# Tuning a helical minibinder against S-adenosylmethionine decarboxylase

The target is S-adenosylmethionine decarboxylase proenzyme from Pirellulaceae, possibly a single domain of it: MLPPELSSVDSIVLPGTPILSVGSQWVIDAGGCDPERLRSISRIKSICDDVIESLGLQVIGQPATHQFDAPYGVTVLYLLSESHLACHTYPEHSLATFNFVCCRDEADWPWREQLSQRLGATFVSIRVLRRGVWTDAATGGAL

The starting design was an 80-residue minibinder: SAKERFLELIRRLEAEAIASLPSSVSFIFSSLAEEYARNADLVERLIEDEEAKRRRYRELLGLFEEFVEMARAYYERRRQ

This is the structural model for those sequences.
């Protein structure tokens, strides 16, 4: 994983000018989580609410929340004014997945620290994908 | 397969949302459809029981439909 300061500088000025940029998509996978915490709708919703509040985003309507039958995984979906946030948990695999789209480049949130403290995660994988339409015809097709 | 049918139905819901919602928010549903494709890959790897997989897909599809309806209701009000 590259150092954060190198990534943020590169993300500000990059080749492949966007024609229509819709921000970035954050894919966060937390493993080794406490299964009991992953079964708690209120705990998952609280984490998502804190992400949204910390980043100054606006929830449209109410989040769609659902707990499945055994093994009692939870799904939470938020429609935000110009983005969305989703979380799916798999208690039987000690896994939580978050998918977050944000229109701002500086949408950093302390995912690893918070998910370790609040879900007991022993590792957190964070990937950031740029979203939109870009003029990047010369560098397409990479594996 | 159950995964392929799920993804086909998700793409249909995505297209319906794009057709009925403002273009400024249609990208949200494209992003959600991609997230659901990634989630379907996780479902296939993490859930062994075939009935449990079908149930998960059916409930995820229902949530996506609910999400589209909520968005539609919200943006219809804002057209005033």
């Amino acid at each position: 994983m590259l150092p954060p300061e190198l990534s943020s500088v590169d993300s500000i000025v990059l080749p492949g000018t966007p024609i229509l940029s819709v921000g970035s998509q954050w894919v966060i996978d937390a493993g080794g989580c406490d299964p009991e915490r992953l079964r708690s709708i209120s705990r998952i919703k609280s984490i998502c609410d804190d992400v949204i509040e910390s980043l100054g985003l606006q929830v449209i309507g109410q989040p769609a929340t659902h707990q499945f039958d055994a093994p009692y995984g939870v799904t939470v979906l938020y429609l935000l004014s110009e983005s969305h946030l989703a979380c799916h948990t798999y208690p039987e695999h000690s896994l939580a997945t978050f998918n977050f789209v944000c229109c701002r480049d500086e949408a950093d949130w302390p995912w690893r620290e918070q998910l370790s403290q609040r879900l007991g995660a022993t590792f957190v994988s964070i990937r950031v994908l740029r979203r939109g339409v870009w003029t990047d015809a010369a560098t397409g097709g990479a594996l | 397969s159950a995964k392929e049918r799920f993804l086909e139905l998700i793409r249909r819901l995505e297209a319906e949302a794009i057709a009925s919602l403002p273009s400024s928010v249609s990208f949200i549903f494209s992003s959600l459809a991609e997230e659901y494709a990634r989630n379907a890959d996780l479902v296939e790897r993490l859930i062994e029981d075939e009935e449990a997989k079908r149930r998960r897909y059916r409930e995820l599809l229902g949530l996506f439909e609910e999400f589209v309806e909520m968005a539609r209701a919200y943006y219809e009000r804002r057209r005033q």

The site was a surface of the target's β-strands and the loops beside them. It mixed hydrophobic residues such as L77 and L79 with the rings of H66, F68, H84, H88 and Y90, and the binder lay against it with its second and third helices.

A script chose the mutations, and each was made on the best design so far, the incumbent. Every structure and every change in binding here came from computation, and none was measured.

## Trial 1: E34D

Binder E34, on helix 2, formed a salt bridge with the target's R131. Introduced into the starting design, E34D produced essentially no net change in predicted binding, and it was not kept.

Aspartate has the same charge but is one carbon shorter, and it made no steady contact with the target. The salt bridge was apparently worth little, as is common for charge pairs exposed to water.

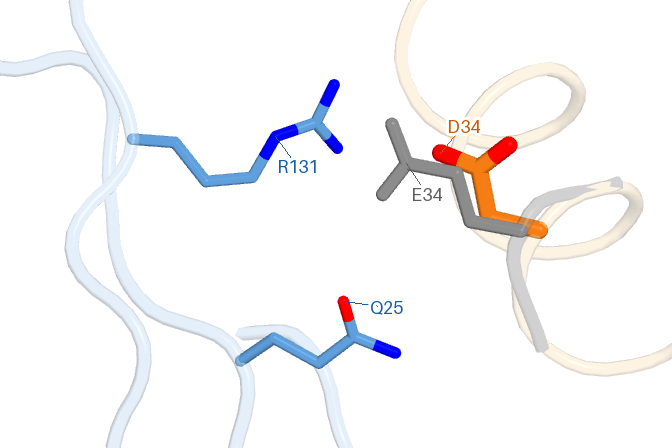
E34D near target Q25 and R131, with the old side chain in gray, the new one in orange and the target's residues in blue. In every panel, a dashed line is a polar contact in that particular model; some don't hold up in repeat predictions, and the text doesn't count them.

## Trial 2: N39V

On the same helix, N39 rested against target H88 and hydrogen-bonded to Y90. Variant N39V was predicted to roughly preserve affinity, so the incumbent stood.

Valine kept the H88 contact but has no polar group to offer Y90. Either that hydrogen bond added little by itself, or valine's nonpolar surface made up for it.

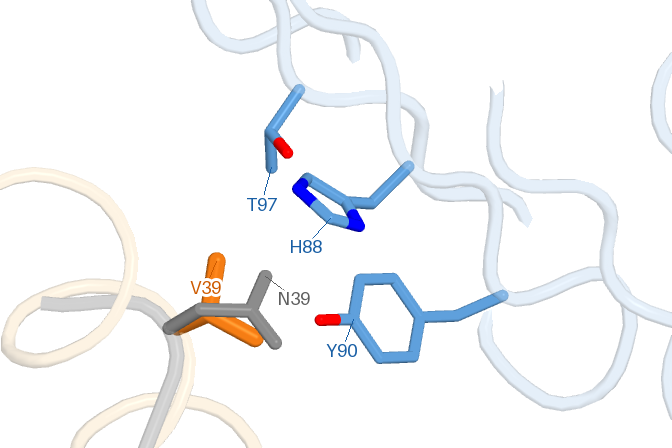
N39V beside target H88, Y90 and T97.

## Trial 3: Y74M

Binder Y74, toward the end of helix 3, lay against I60 in a target loop. With Y74M swapped in, the design ended up a weaker binder in the model and was dropped.

The variant could not be placed on the target with confidence, so its contacts were unknown. A flexible methionine may be a poor substitute for tyrosine's flat, rigid ring.

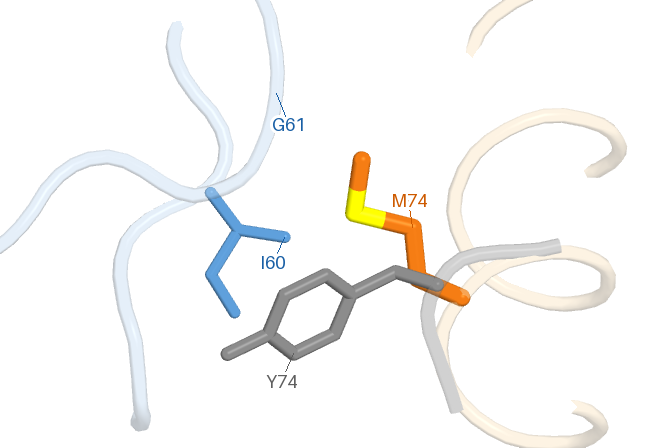
Y74M with target I60 and G61.

## Trial 4: L63F

In the middle of helix 3, L63 packed against the target's H66 and T75. The L63F variant's predicted affinity sank below the incumbent's, and leucine stayed.

Again no reliable bound structure emerged. One plausible reading is that there was too little room between helix and sheet for a phenyl ring.

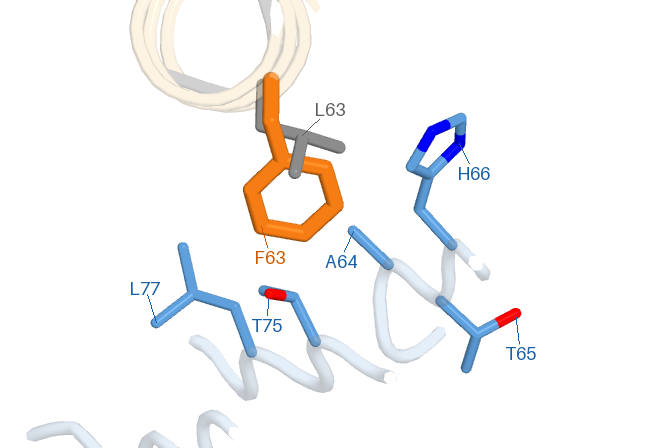
L63F among target A64, T65, H66, T75 and L77.

## Trial 5: L32I

Binder L32, on helix 2, leaned on target H84. Judged against the incumbent, the L32I variant's modelled hold on the target was firmer, and it became the new incumbent.

Isoleucine touched the same histidine, so the contacts did not explain the gain. It is leucine's size but branches closer to the backbone, which may have suited the ring better.

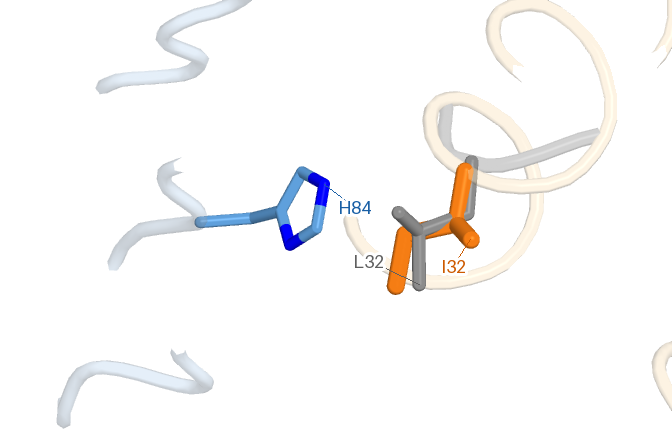
L32I against target H84.

## Trial 6: R56Y

Binder R56, on helix 3, lay along the target's loop residue F68. Following R56Y, predicted binding was reduced, and the mutation was discarded.

The binding mode became uncertain. Pairing tyrosine with phenylalanine sounds reasonable, but arginine can bend its long chain around a ring and offer it a positive charge, and tyrosine can do neither.

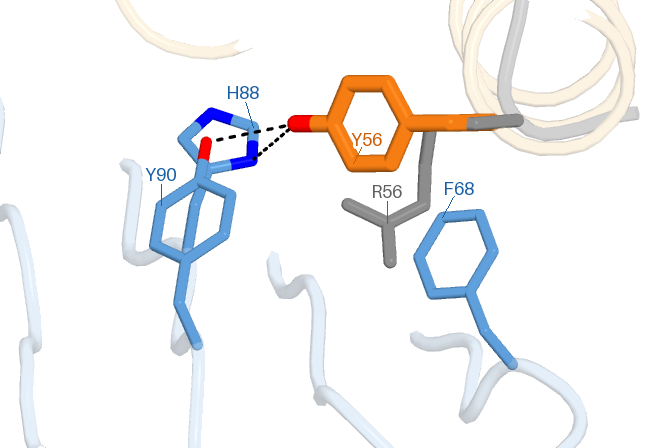
R56Y near target F68, H88 and Y90.

## Trial 7: R56A

The same arginine, with its contact to target F68, was next replaced by alanine. Introduced into the incumbent, R56A produced a large loss in computed binding, so arginine remained.

This variant also lacked a trustworthy placement. Since alanine fared worse than tyrosine, side-chain bulk probably counted here, with arginine's reach or charge adding something more.

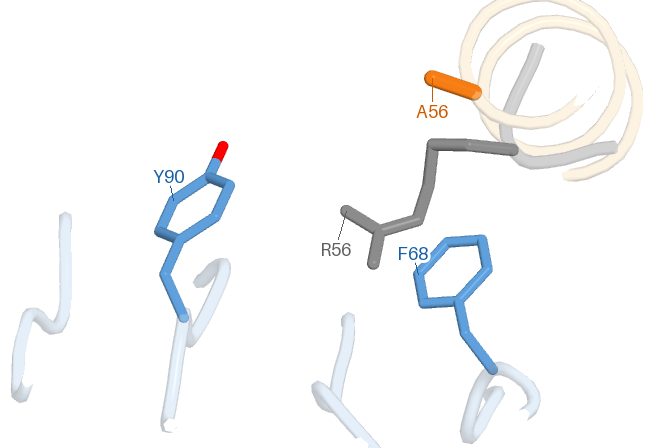
R56A with target F68 and Y90.

## Trial 8: L63V

In the incumbent, binder L63 touched target A64, H66, T75 and L77. Variant L63V was predicted to enhance affinity and was carried forward.

Valine kept H66 and L77 while giving up A64 and T75, and the binder's F67, one helical turn along, now reached A64. Together with the phenylalanine result, this suggested a tight spot where a smaller side chain let the helix settle. Touching more residues need not mean fitting better.

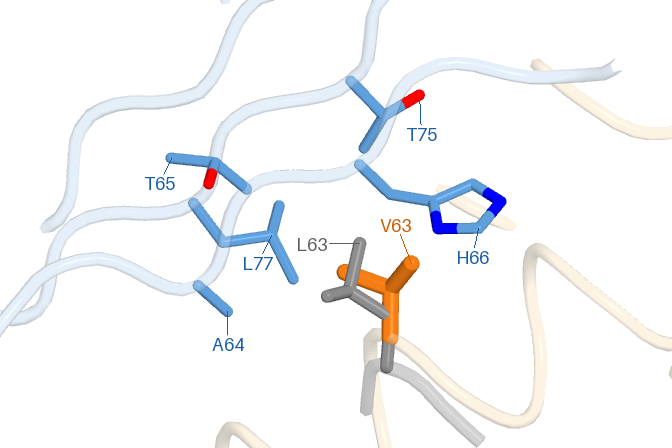
L63V among target A64, T65, H66, T75 and L77.

## Trial 9: A71K

Binder A71, on helix 3, only grazed target L79. Swapping in A71K left a much weaker binder by prediction, and the incumbent was unchanged.

The model found no convincing way to seat this variant. Lysine would put a long, charged side chain beside a hydrophobic residue, so crowding or the cost of burying a charge could be responsible. A position with little contact may still need to stay small.

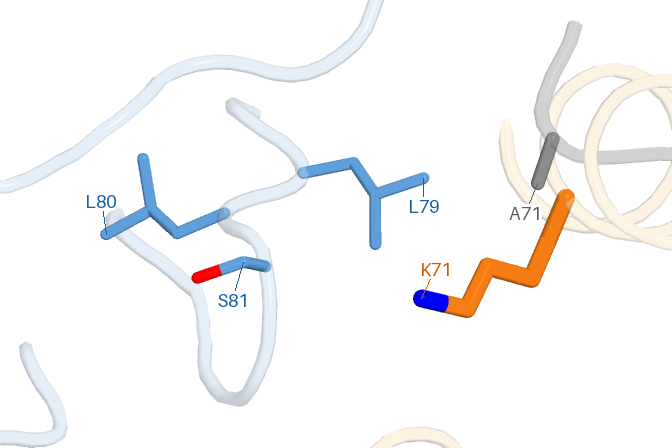
A71K near target L79, L80 and S81.

## Trial 10: L60M

The binder's L60, on helix 3, packed against target F68. The L60M variant's computed affinity fell below the incumbent's, and it was set aside.

Methionine still met F68, and binder M70 picked up target I60, but binder L46 lost its backbone hydrogen bond to target H93. These distant changes hinted that the longer side chain had shifted the whole binder unfavorably.

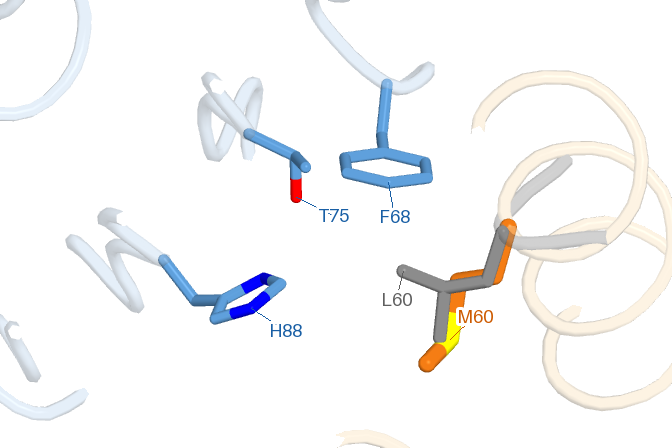
L60M with target F68, T75 and H88.

## Trial 11: V43I

On helix 2, V43 made only glancing contact with target Y90. Compared with the incumbent, V43I had a firmer predicted grip, and it took over.

Isoleucine hardly touched Y90 either, but binder L60 gained a contact with target T75. The benefit may have been indirect, with the extra carbon adjusting how the binder's helices packed and presented their side chains.

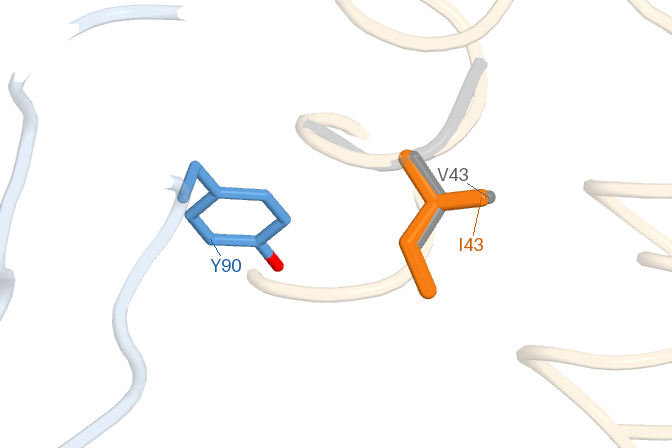
V43I near target Y90.

## Trial 12: Y74W

Binder Y74, still resting on target I60, was changed to tryptophan. Following Y74W, modelled binding was reduced, and tyrosine was retained.

Tryptophan kept the I60 contact, and binder S31 even gained a hydrogen bond to target Q25, so the contacts left the loss unexplained. With methionine also falling short, the position seemed to prefer tyrosine's particular shape or hydroxyl over hydrophobic bulk alone.

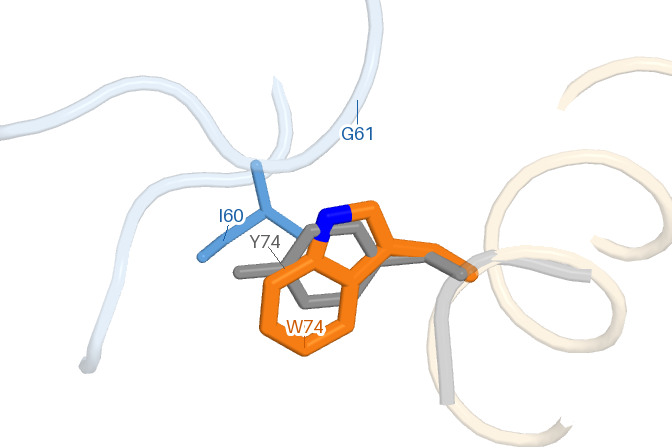
Y74W with target I60 and G61.

## Trial 13: R38K

Binder R38, on helix 2, brushed the target's V27 and N99. Introduced into the incumbent, R38K produced a loss in predicted binding and went no further.

Lysine made no lasting contact. Elsewhere, binder F27 met target V22, binder S31 hydrogen-bonded to target R131, and binder R55 formed a salt bridge with target D69, yet these did not compensate. The charge was unchanged, so arginine's longer reach or broad guanidinium group probably mattered.

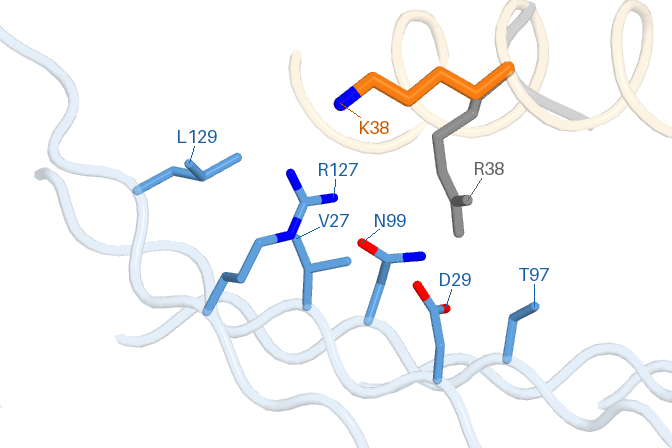
R38K among target V27, D29, T97, N99, R127 and L129.

## Trial 14: M70A

Binder M70, on helix 3, packed against target G61 and L79. Variant M70A was predicted to lower affinity sharply and was rejected.

Alanine made no steady contact, and binder L60 lost target T75 as well. This part of the helix probably needed a side chain long enough to reach the target.

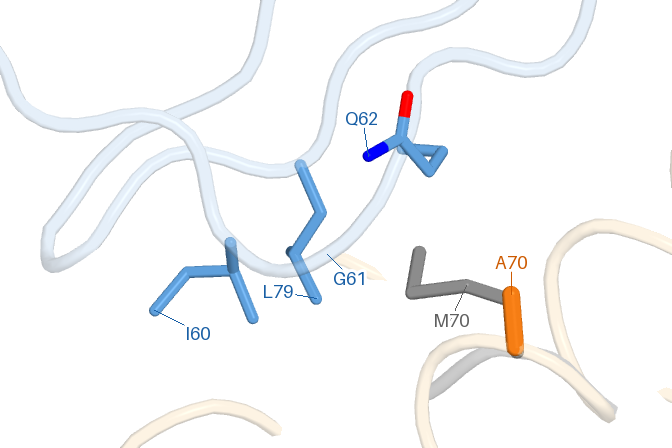
M70A with target I60, G61, Q62 and L79.

## Trial 15: E35D

On helix 2, E35 hydrogen-bonded to target H84 and H88 and lay against N99. With E35D swapped in, the design came out a stronger binder in the model and became the incumbent.

Aspartate kept H88 and N99, while the binder's S31 took over the hydrogen bond to H84. The shorter acid may have held H88 with less flexibility to lose on binding. The same shortening had been neutral at binder position 34, so its value depended on the surroundings.

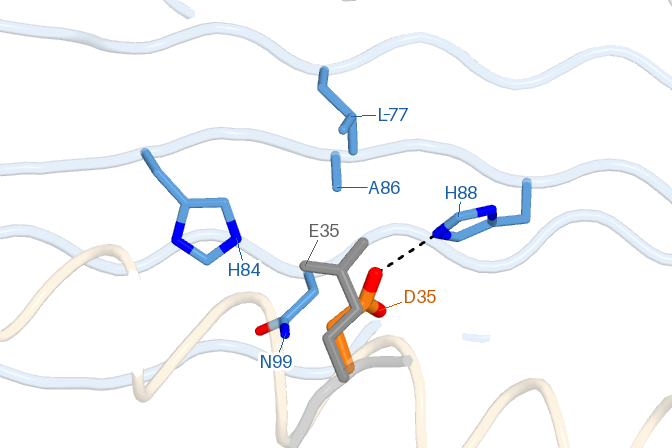
E35D among target L77, H84, A86, H88 and N99.

## Trial 16: N39Q

Binder N39 still sat against target H88 with a hydrogen bond to Y90. The N39Q variant's predicted affinity rose above the incumbent's, and it was adopted.

Glutamine kept those interactions and added a hydrogen bond to target T97. On helix 3, binder E66 gained target A64, while binder Y75 lost target I60. Because valine had been neutral here, the gain likely came from carrying the amide farther, within reach of T97.

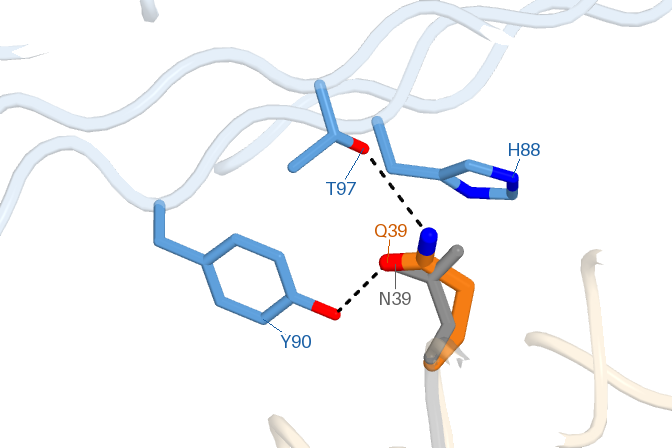
N39Q beside target H88, Y90 and T97.

## Trial 17: E66W

The binder's E66, on helix 3, touched target A64. Judged against the incumbent, the E66W variant's computed hold was about the same, so glutamate stayed.

Tryptophan spread across target Q62, P63 and A64, and binder Y74 and Y75 gained target G61 and I60, respectively. However, binder F27 lost target V101, and binder M70 lost target L79. The new packing seems to have been paid for elsewhere.

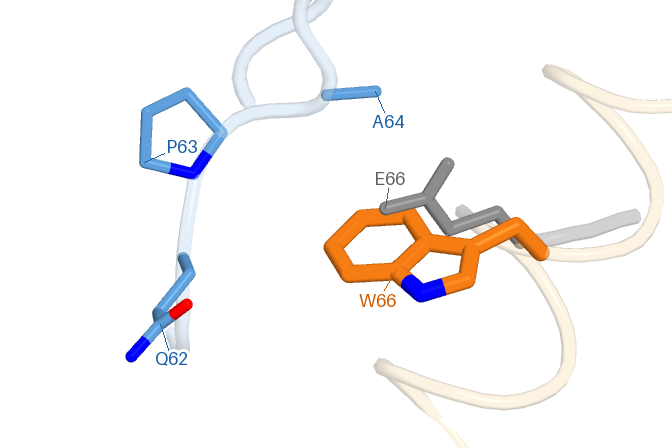
E66W over target Q62, P63 and A64.

## Trial 18: M70N

Binder M70, lying against target G61 and L79, was changed to asparagine. Following M70N, predicted binding was essentially unaltered, and the incumbent held.

Asparagine turned to target Q62, packing against it and hydrogen-bonding to its backbone. Binder V63, Y74 and Y75 gained target T75, G61 and I60, respectively, while binder F67 lost target A64. A polar attachment could apparently replace methionine's hydrophobic one, whereas alanine had supplied neither.

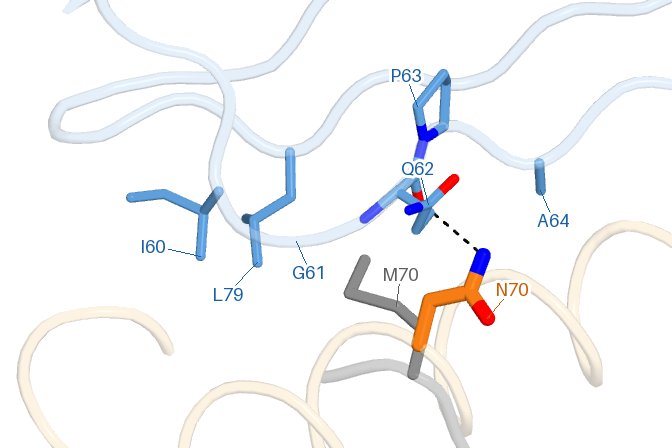
M70N with target I60, G61, Q62, P63, A64 and L79.

## The best design

The best design came from trial 16 and carried L32I, E35D, N39Q, V43I and L63V. It was predicted to bind far better than the start, with a confidently modelled interface.

Its sequence: SAKERFLELIRRLEAEAIASLPSSVSFIFSSIAEDYARQADLIERLIEDEEAKRRRYRELLGVFEEFVEMARAYYERRRQ

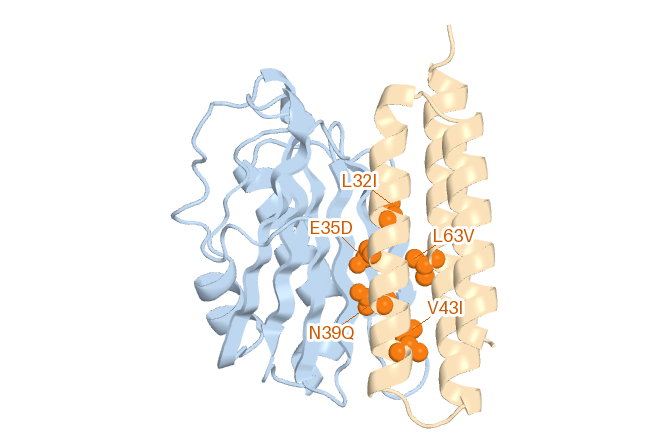
The final complex, with the target in pale blue, the binder in pale orange and the side chains that differ from the start as orange spheres.

## What this target wants from a binder

On helix 2, the predictions favored well-placed polar groups: a short acid at position 35 for target H88, and glutamine at 39 to reach target Y90 and T97. They preferred arginine to lysine at 38, where it paired with target D29 in the final model. Isoleucine was favored at 32, against target H84, and at 43, perhaps for internal packing.

On helix 3, they favored arginine at 56 and leucine at 60 against target F68, a compact valine at 63 against target H66 and L77, and tyrosine at 74 against target I60. Position 70 needed to engage the target, with either methionine or asparagine serving. Binder F27, I28, Y36, L46, E59 and F67 also formed much of the interface, though they were never varied.

The predictions argued most strongly against alanine at 56 or 70 and lysine at 71, and also against a bulky ring at 63. Positions 34 and 66 tolerated the changes tried. Overall, the predictions favored small adjustments of length and branching over added bulk.